Shaping an antibody against a bacterial DM2 domain

The target is a bacterial DM2 domain-containing protein, or possibly one domain of it: MKRKPNPAFMKPMTPSAALAAVVGAKPIPRTEVTKKIWAYIKKNDLQDSKNRRNINADDKLKPVFGGKKQVSMFEMTKLVNNHLS

The site combines helices and loops, with exposed hydrophobic side chains amid many positive charges. The binder is an antibody Fv that starts as: VH: QVQLVQSGAEVKKPGSSVKVSCKASGGTFSNYPISWVRQAPGQGLEYLGEVIPKSNKANYNKKFKGRVTITADKSTSTAYMELSSLRSEDTAVYYCARPSDDDELIVYDLDYWGQGTMVTVSS VL: DVVMTQSPLSLPVTLGQPASISCRSSQSVVNALGVYGLNWFQQRPGQSPRRLIYKLSDRDSGVPDRFSGSGSGTDFTLKISRVEAEDVGVYYCMQGLEIPVTFGQGTKLEIK

Computed backbone of the complex, before any changes:
């Protein structure tokens, strides 16, 4: 029996204009979006100093976060997914 | 390379408390959670909870809430797990564990493990 | 709590032959961006658990390439392509998507 990658998460997805400011406009798989978002968060030191499972919004992430200043990592994955089509 | 070194074995009586330490070296201590997992003799693994050292905020498995306290001391790079009101079924090896510095924190993960601390509860 | 169910619980294997361990979750263990909170651990006799596989299929540093993880939905598999004597121990799957983190019951791998 062959094992296949999960095709739902390998499909290239188009970022919204707001998300494209962080990950670029090129359609990419959700797994690549994850890598790019995480790299952006680490580069810009956006993990909350008191709870590193929370992400603080900068000017680019705030529209992606629906205007919220801070979201949990779990909430972030849902919000980012809503910015992919 | 992250290393987690735990305190030595303990023999305790029912109704007492035990506090196990976990000293970390290497890696970034304050930024990553330290988790506690136990293993009763001949049995599987059971998660107790975690602490975020920078905030000293803990998250507990609800099964142990009220009996377990997990803390961290940034100045010594040491996490602690205290279990109170001990019973014979609390006899287990207690492990601390943490994720790698390179891991994304969007799932829970346990990359580095301490050597374990045997806690024996007997009358 | 997410229930993780392993099979078999005991796995005698001839040296040099493949081994396969199954793990099933009671619900999805993938987040909205496709990251699996699914890990495999090896525990050799008398030792602490050692992470082998994380995020479903990523091998941890120093883990031989004869170990591989795969799966989809709620069904996951750890494979050892050629069992060696050093592989004796108990293997655990773990879900790390939801608190409490939960483990399978363990699979004891033995050389027969």
């Amino acid at each position: 029996m062959k094992r296949k990658p999960n095709p739902a998460f390998m499909k290239p997805m188009t970022p919204s204009a707001a998300l494209a400011a962080v990950v670029g406009a090129k359609p990419i798989p959700r797994t690549e979006v994850t890598k790019k978002i995480w790299a952006y968060i680490k580069k810009n030191d956006l993990q909350d100093s008191k709870n590193r499972r929370n992400i603080n919004a900068d000017d680019k992430l705030k529209p992606v976060f629906g205007g919220k200043k801070q979201v949990s990592m779990f909430e972030m994955t849902k919000l980012v997914n809503n910015h992919l089509s | 390379q992250v290393q987690l070194v735990q305190s030595g074995a303990e023999v305790k009586k029912p109704g007492s408390s035990v506090k196990v330490s976990c000293k970390a070296s290497g890696g970034t201590f304050s930024n990553y959670p330290i988790s506690w997992v136990r293993q009763a003799p001949g049995q599987g693994l059971e998660y107790l909870g975690e602490v975020i050292p920078k905030s000293n905020k803990a998250n507990y498995n609800k099964k142990f809430k009220g009996r377990v306290t997990i803390t961290a001391d940034k100045s010594t790079s040491t996490a602690y797990m205290e279990l109170s009101s001990l019973r014979s079924e609390d006899t287990a090896v207690y492990y601390c564990a943490r994720p790698s510095d390179d891991d994304e924190l969007i799932v829970y993960d346990l990359d580095y493990w301490g050597q374990g601390t045997m806690v024996t509860v007997s009358s | 709590d997410v229930v993780m169910t392993q099979s078999p619980l005991s796995l005698p294997v001839t040296l040099g032959q493949p081994a396969s361990i199954s793990c099933r979750s009671s619900q999805s263990v993938v987040n909205a961006l496709g990251v699996y909170g699914l890990n495999w651990f090896q525990q050799r006799p008398g030792q602490s658990p050692r992470r082998l596989i994380y995020k479903l299929s990523d091998r941890d540093s120093g883990v031989p390439d004869r170990f591989s993880g795969s799966g989809s939905g709620t069904d996951f598999t750890l494979k050892i392509s050629r069992v060696e004597a050093e592989d004796v121990g108990v293997y655990y799957c773990m879900q790390g998507l939801e608190i409490p983190v939960t483990f399978g019951q363990g699979t004891k791998l033995e050389i027969k």

Numbering runs sequentially along each chain, not by an antibody scheme. Binder residues are marked heavy or light, and unmarked ones are the target's. All structures here are computed rather than measured, so every effect on binding is a prediction.

Initially, heavy Glu50 forms a salt bridge with Arg53, the heavy CDR3 loop lies against Trp38, Arg52, Arg53, Met73 and Phe74, and light Leu33 rests on Thr77, Val80 and Asn81. Each round alters the best design so far, called the incumbent.

Q: Round 1 puts asparagine in place of heavy Ile52, which rests on Asn51; phenylalanine in place of light Leu97, which grazes Phe74; and glutamate in place of heavy Asp101 and leucine in place of light Ile99, neither in steady contact. Is this favourable or unfavourable for binding?

A: Favourable, by prediction, and it becomes the incumbent. Heavy Asn52 hydrogen-bonds to Asn51, while the other new residues touch lightly at most. Pairing two amides plausibly suits this polar loop, though no change is isolated.

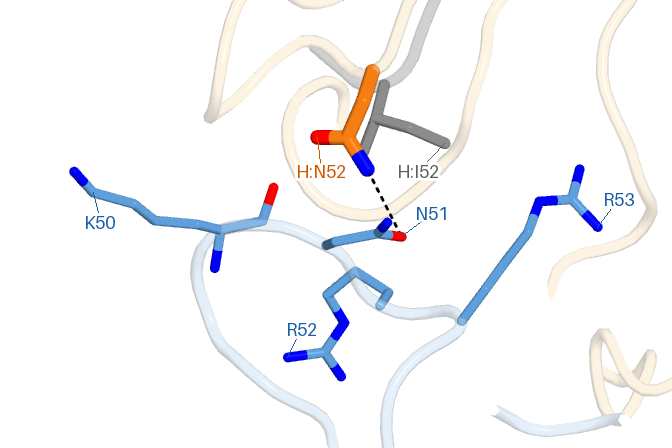
Asparagine (orange) in place of heavy Ile52 (gray), with target Lys50, Asn51, Arg52 and Arg53 in blue. The close-ups each come from a single predicted structure, whose polar contacts are dashed; a bond that most other predictions lack is treated as absent in the text.

Q: Round 2 tries arginine in place of heavy Glu50, Arg53's partner; phenylalanine in place of heavy Asn52, bonded to Asn51; and phenylalanine in place of light Asn31, which touches Thr77. Gain, loss or no change?

A: A large predicted loss, with no reliable pose. Arginine facing Arg53 probably turns attraction into repulsion, though the other changes may contribute.

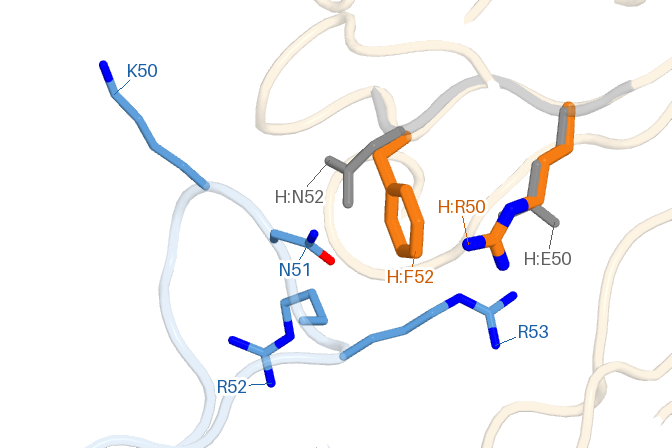
Phenylalanine in place of heavy Asn52 and arginine in place of heavy Glu50, overlaid on the earlier pose beside Asn51 and Arg53.

Q: Round 3 brings proline in place of heavy Asn52, bonded to Asn51; asparagine in place of heavy Tyr108, which lies against Arg53 and Phe74; and serine in place of light Gly34, which brushes Phe9. Is the effect enhancing, neutral or detrimental?

A: Detrimental to modelled affinity. The binder's placement is uncertain, but proline's inability to donate a hydrogen bond is one possible cause.

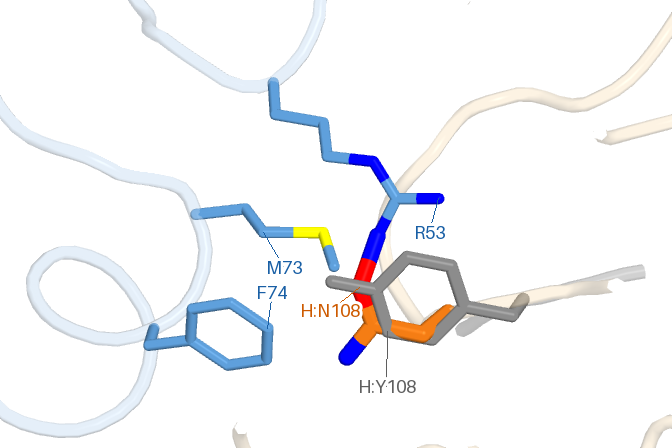
Asparagine in place of heavy Tyr108, with Arg53, Met73 and Phe74.

Q: Round 4 tests glycine in place of heavy Leu105, which leans on Arg52. Does binding survive intact?

A: No, it is predicted to weaken, and no dependable pose emerges. With these neighbours, apparently nothing compensates for the lost packing or added flexibility.

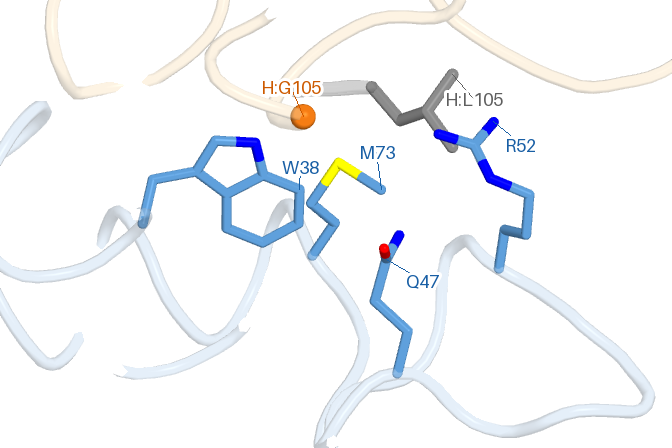
Glycine in place of heavy Leu105, with Trp38, Arg52 and Met73.

Q: Round 5 combines serine in place of heavy Lys57, which lacks steady contact; glycine in place of heavy Leu105, against Arg52; and glutamate in place of heavy Tyr108, against Arg53 and Phe74. Is it expected to keep, gain or lose binding?

A: It is expected to gain, and all three changes carry forward. In a shifted pose, heavy Glu108 forms salt bridges with Arg52 and Arg53, heavy Ser57 meets Lys50, and heavy Gly105 grazes Trp38 and Met73. Heavy Glu50 switches to Arg52 and heavy Lys54 pairs with Asp45, while the bond to Asn51 goes. Since glycine alone fares worse, its companions probably make the difference, plausibly through the acid meeting the arginines.

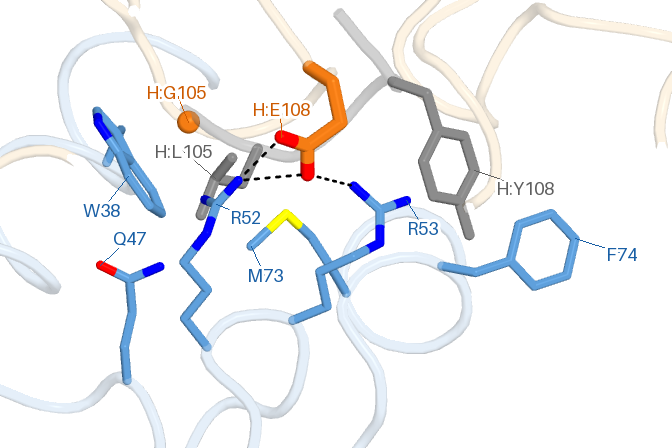
Glutamate in place of heavy Tyr108 and glycine in place of heavy Leu105, with Trp38, Arg52, Arg53 and Met73.

Q: Round 6 has phenylalanine in place of heavy Gly105, which grazes Trp38 and Met73; tyrosine in place of light Ser57, which brushes Lys4; and glutamine in place of light Glu98, which just reaches Arg53. Would it bind less well than the incumbent?

A: Yes, far less well by prediction. Heavy Phe105 contacts Trp38, Ile55 and Met73, and light Tyr57 meets Arg3 and Lys4. But the pose moves, and Arg52 loses its salt bridges to heavy Glu50 and heavy Glu108. The added bulk may cost more in charge pairing than it earns in packing.

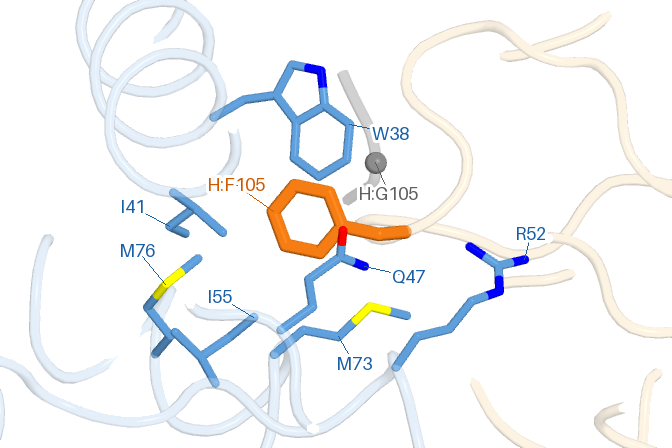
Phenylalanine in place of heavy Gly105, with Trp38, Arg52, Ile55 and Met73.

Q: Round 7 puts isoleucine in place of light Leu99, which rests on Arg53. Favourable or unfavourable?

A: Neither; it looks neutral in the model, and the incumbent stays. Isoleucine also rests on Arg53, so either shape seems to serve.

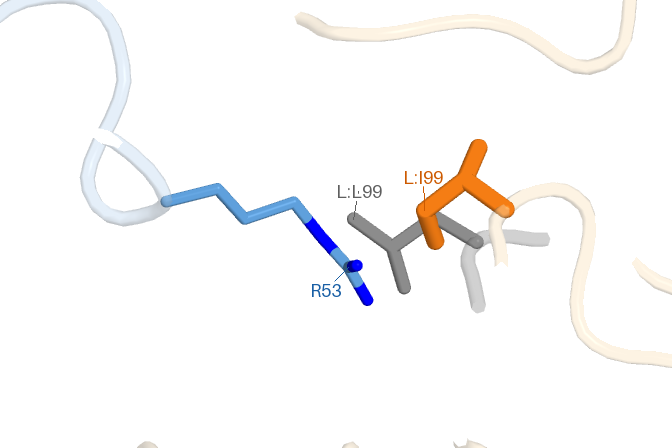
Isoleucine in place of light Leu99, with Arg53.

Q: Round 8 tries methionine in place of heavy Ser55, hydrogen-bonded to Ser49's backbone; lysine in place of heavy Asp103, whose backbone bonds to Trp38; and glycine in place of light Ser57, which brushes Lys4. Gain, loss or no change?

A: A large computed loss. Heavy Met55 touches Lys50 but gives up the hydrogen bond, while heavy Lys103 keeps its backbone bond. Salt bridges from heavy Glu50 and heavy Lys54 disappear. The missing hydroxyl and extra positive charge near a basic surface are both plausible causes.

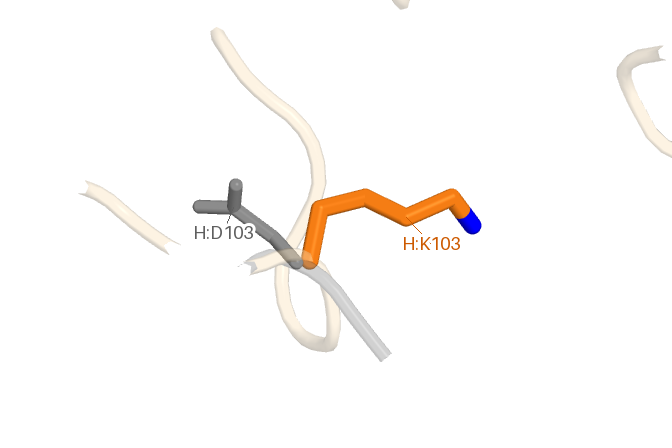
Lysine in place of heavy Asp103, with no target residue close enough to draw.

Q: Round 9 tests lysine in place of heavy Asn31, which by now has no steady contact. Enhancing, neutral or detrimental?

A: Enhancing for predicted affinity, so the change is kept. The lysine has no steady contact either, but the pose shifts. Heavy Asp103 gains salt bridges with Lys42 and Arg52, while heavy Glu50's bridge and the backbone bonds to Trp38 go. The effect seems indirect, and the contacts do not reveal its route.

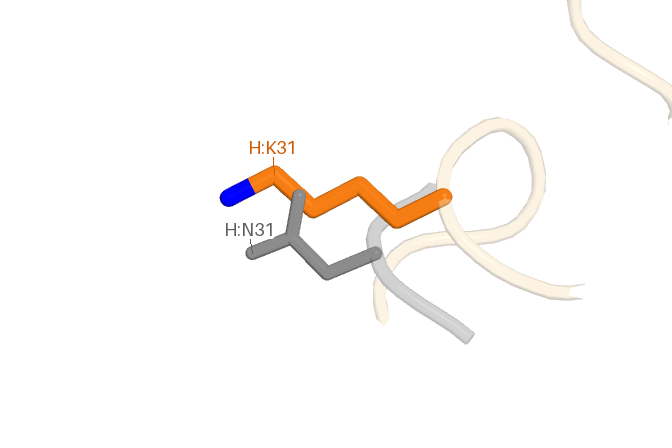
Lysine in place of heavy Asn31, with no target residue near enough to show.

Q: Round 10 brings serine in place of heavy Asp103, paired with Lys42 and Arg52; asparagine in place of light Leu33, seated on Arg30, Thr77, Val80 and Asn81; tyrosine in place of light Asp58, which lacks steady contact; and tyrosine in place of light Phe97, against Phe74. Does binding survive intact?

A: No, it is predicted to weaken greatly, leaving the pose uncertain. Removing a paired charge and making hydrophobic contacts more polar could each hurt.

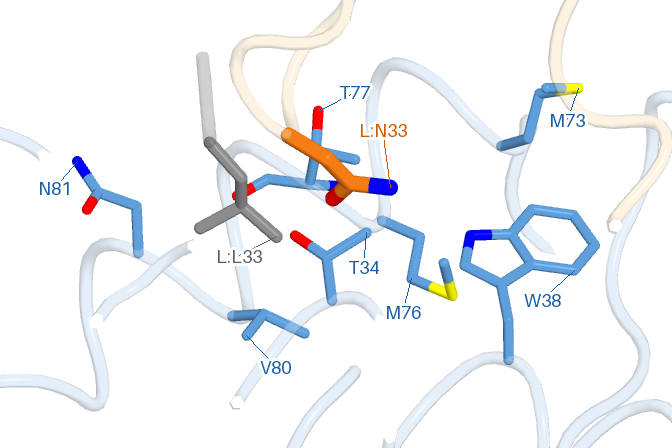
Asparagine in place of light Leu33, overlaid on the earlier pose beside Thr77, Val80 and Asn81.

Q: Round 11 has isoleucine in place of light Phe97, which lies against Phe74. Is it expected to keep, gain or lose binding?

A: It is expected to lose heavily. Light Ile97 only grazes Arg53, the pose shifts, and light Leu33 leaves Arg30 and Thr77. A shorter side chain branched near the backbone probably cannot meet Phe74 as the ring does.

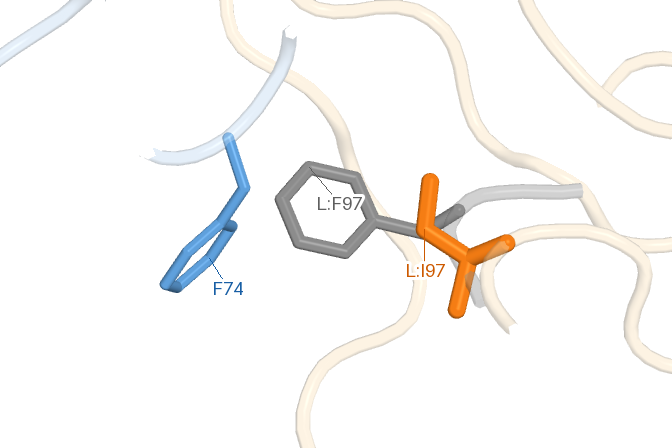
Isoleucine in place of light Phe97, with Phe74.

Q: Round 12 combines asparagine in place of heavy Val107, which touches Arg53, Met73 and Phe74 and bonds through its backbone to Arg52; aspartate in place of light Asn31, against Thr77; and tyrosine in place of light Val101, without steady contact. Would it bind less well than the incumbent?

A: No, it is predicted to bind better and takes over. Heavy Asn107 has no steady contact, light Asp31 stays on Thr77, and light Tyr101 brushes Arg53. Heavy Ile106 gains Met73 and heavy Glu108 pairs with Lys42, while heavy Asp103 loses its salt bridges. Extra negative charge may suit this target, but these trades do not clearly explain the gain.

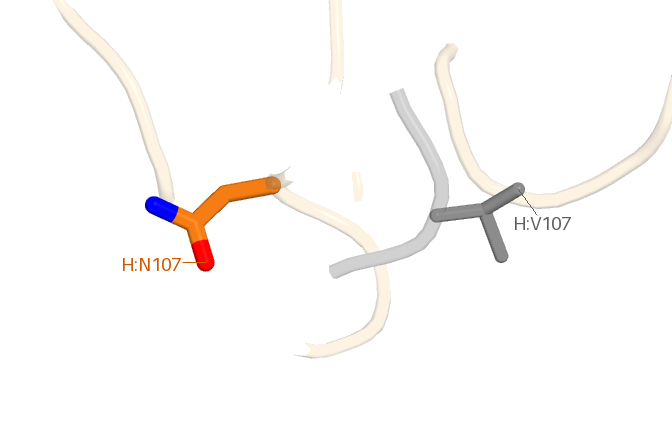
Asparagine in place of heavy Val107, with the old binder overlaid on the new pose and no target residue close enough to draw.

Q: Round 13 puts arginine in place of heavy Lys54, Asp45's salt-bridge partner. Favourable or unfavourable?

A: Neither; predicted binding is similar, and lysine stays. Arginine keeps the bridge, suggesting that charge matters more than shape here.

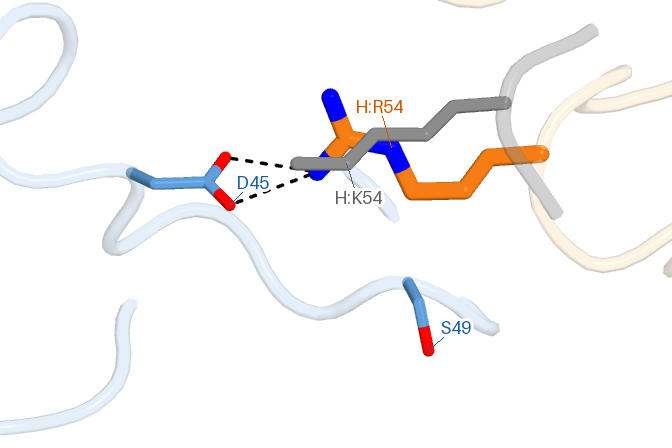
Arginine in place of heavy Lys54, with Asp45 and Ser49.

Q: Round 14 tries threonine in place of light Ser57, now without steady contact. Gain, loss or no change?

A: Essentially no computed change, so serine remains. Threonine finds no steady partner either, which probably explains it.

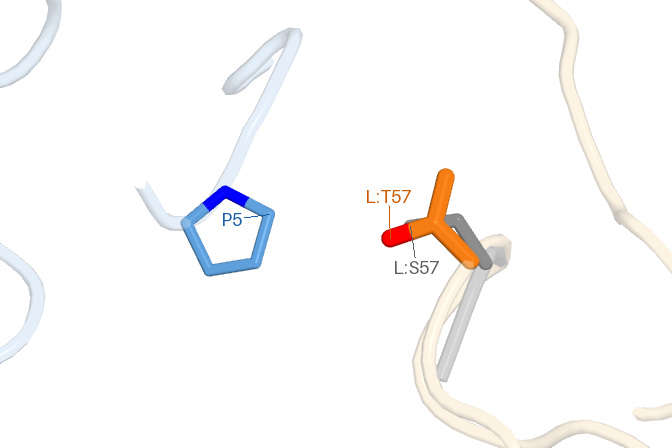
Threonine in place of light Ser57, with Pro5.

Q: Round 15 brings arginine in place of heavy Tyr32, which brushes Lys42; phenylalanine in place of heavy Gly105, which grazes Trp38 and Met73; and leucine in place of light Phe97, which touches Phe74 and bonds through its backbone to Arg53. Enhancing, neutral or detrimental?

A: Strongly detrimental, by prediction. Light Leu97 keeps both contacts, but heavy Arg32 sits near the like-charged Arg52, heavy Phe105 meets Thr34, and heavy Glu108 loses Lys42. Repulsion and crowding are likely contributors.

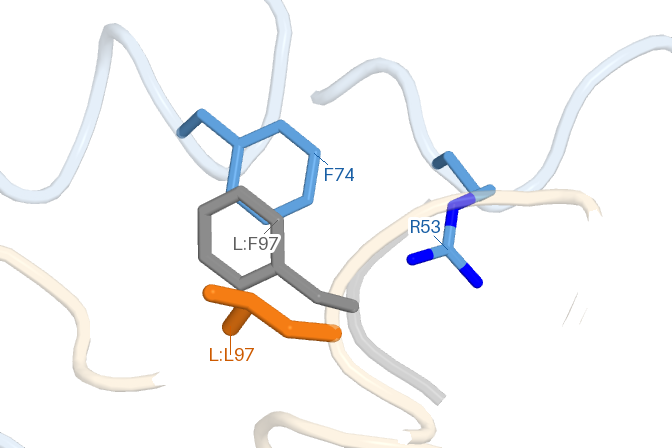
Leucine in place of light Phe97, with Arg53 and Phe74.

Q: Round 16 tests isoleucine in place of light Leu33, seated on Arg30, Thr77, Val80 and Asn81; arginine in place of light Ser57, without steady contact; and asparagine in place of light Phe97, which engages Arg53 and Phe74. Does binding survive intact?

A: No, modelled binding weakens sharply, with no trustworthy pose. Altered branching, added positive charge and the lost ring could all contribute.

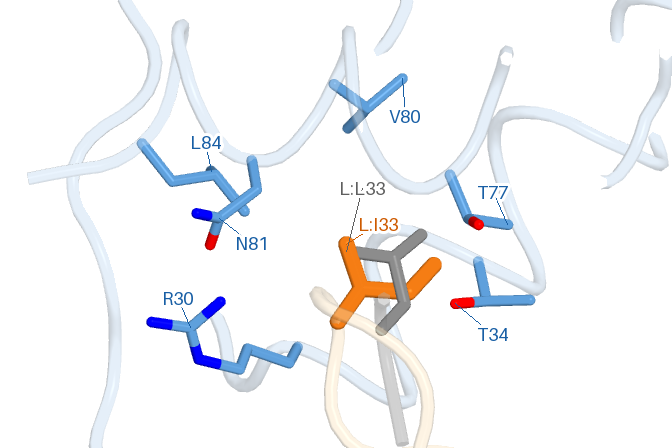
Isoleucine in place of light Leu33, with Arg30, Thr77, Val80 and Asn81.

The best design is that of round 12, which also carries the changes of rounds 1, 5 and 9. It has a confidently modelled interface and is predicted to bind far better than the start: VH: QVQLVQSGAEVKKPGSSVKVSCKASGGTFSKYPISWVRQAPGQGLEYLGEVNPKSNSANYNKKFKGRVTITADKSTSTAYMELSSLRSEDTAVYYCARPSEDDEGINEDLDYWGQGTMVTVSS VL: DVVMTQSPLSLPVTLGQPASISCRSSQSVVDALGVYGLNWFQQRPGQSPRRLIYKLSDRDSGVPDRFSGSGSGTDFTLKISRVEAEDVGVYYCMQGFELPYTFGQGTKLEIK

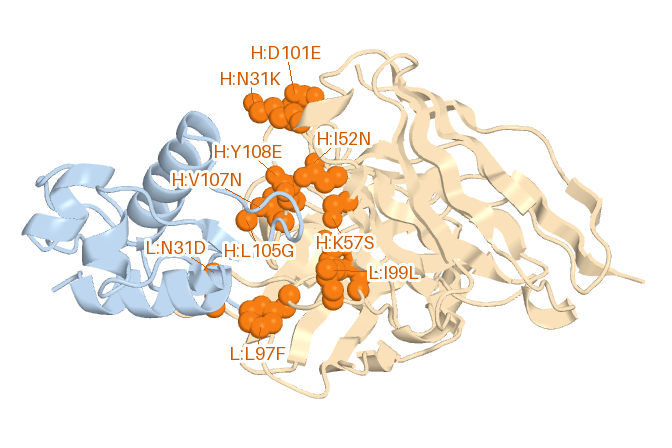
The final complex, with the target pale blue, the binder pale orange and side chains differing from the start as orange spheres.

The predictions favour a binder that meets this target's basic residues with acid, notably heavy Glu108 facing Lys42 and Arg52. Beside Ser49 they favour small hydrogen-bonding residues, heavy Asn52 and heavy Ser55, with lysine or arginine at heavy 54 for Asp45. Hydrophobic contact comes from heavy Ile106 on Met73 and Phe74, light Leu33 around Val80, and light Phe97 on Phe74, which has the clearest support from a single change. Light 99 accepts leucine or isoleucine.

They disfavour isoleucine at light 97, and glycine at heavy 105 without its accompanying changes. On the weaker evidence of combined changes, they also argue against a bulky ring at heavy 105, polar residues at light 33 or light 97, and positive charges pointed at Arg52 or Arg53.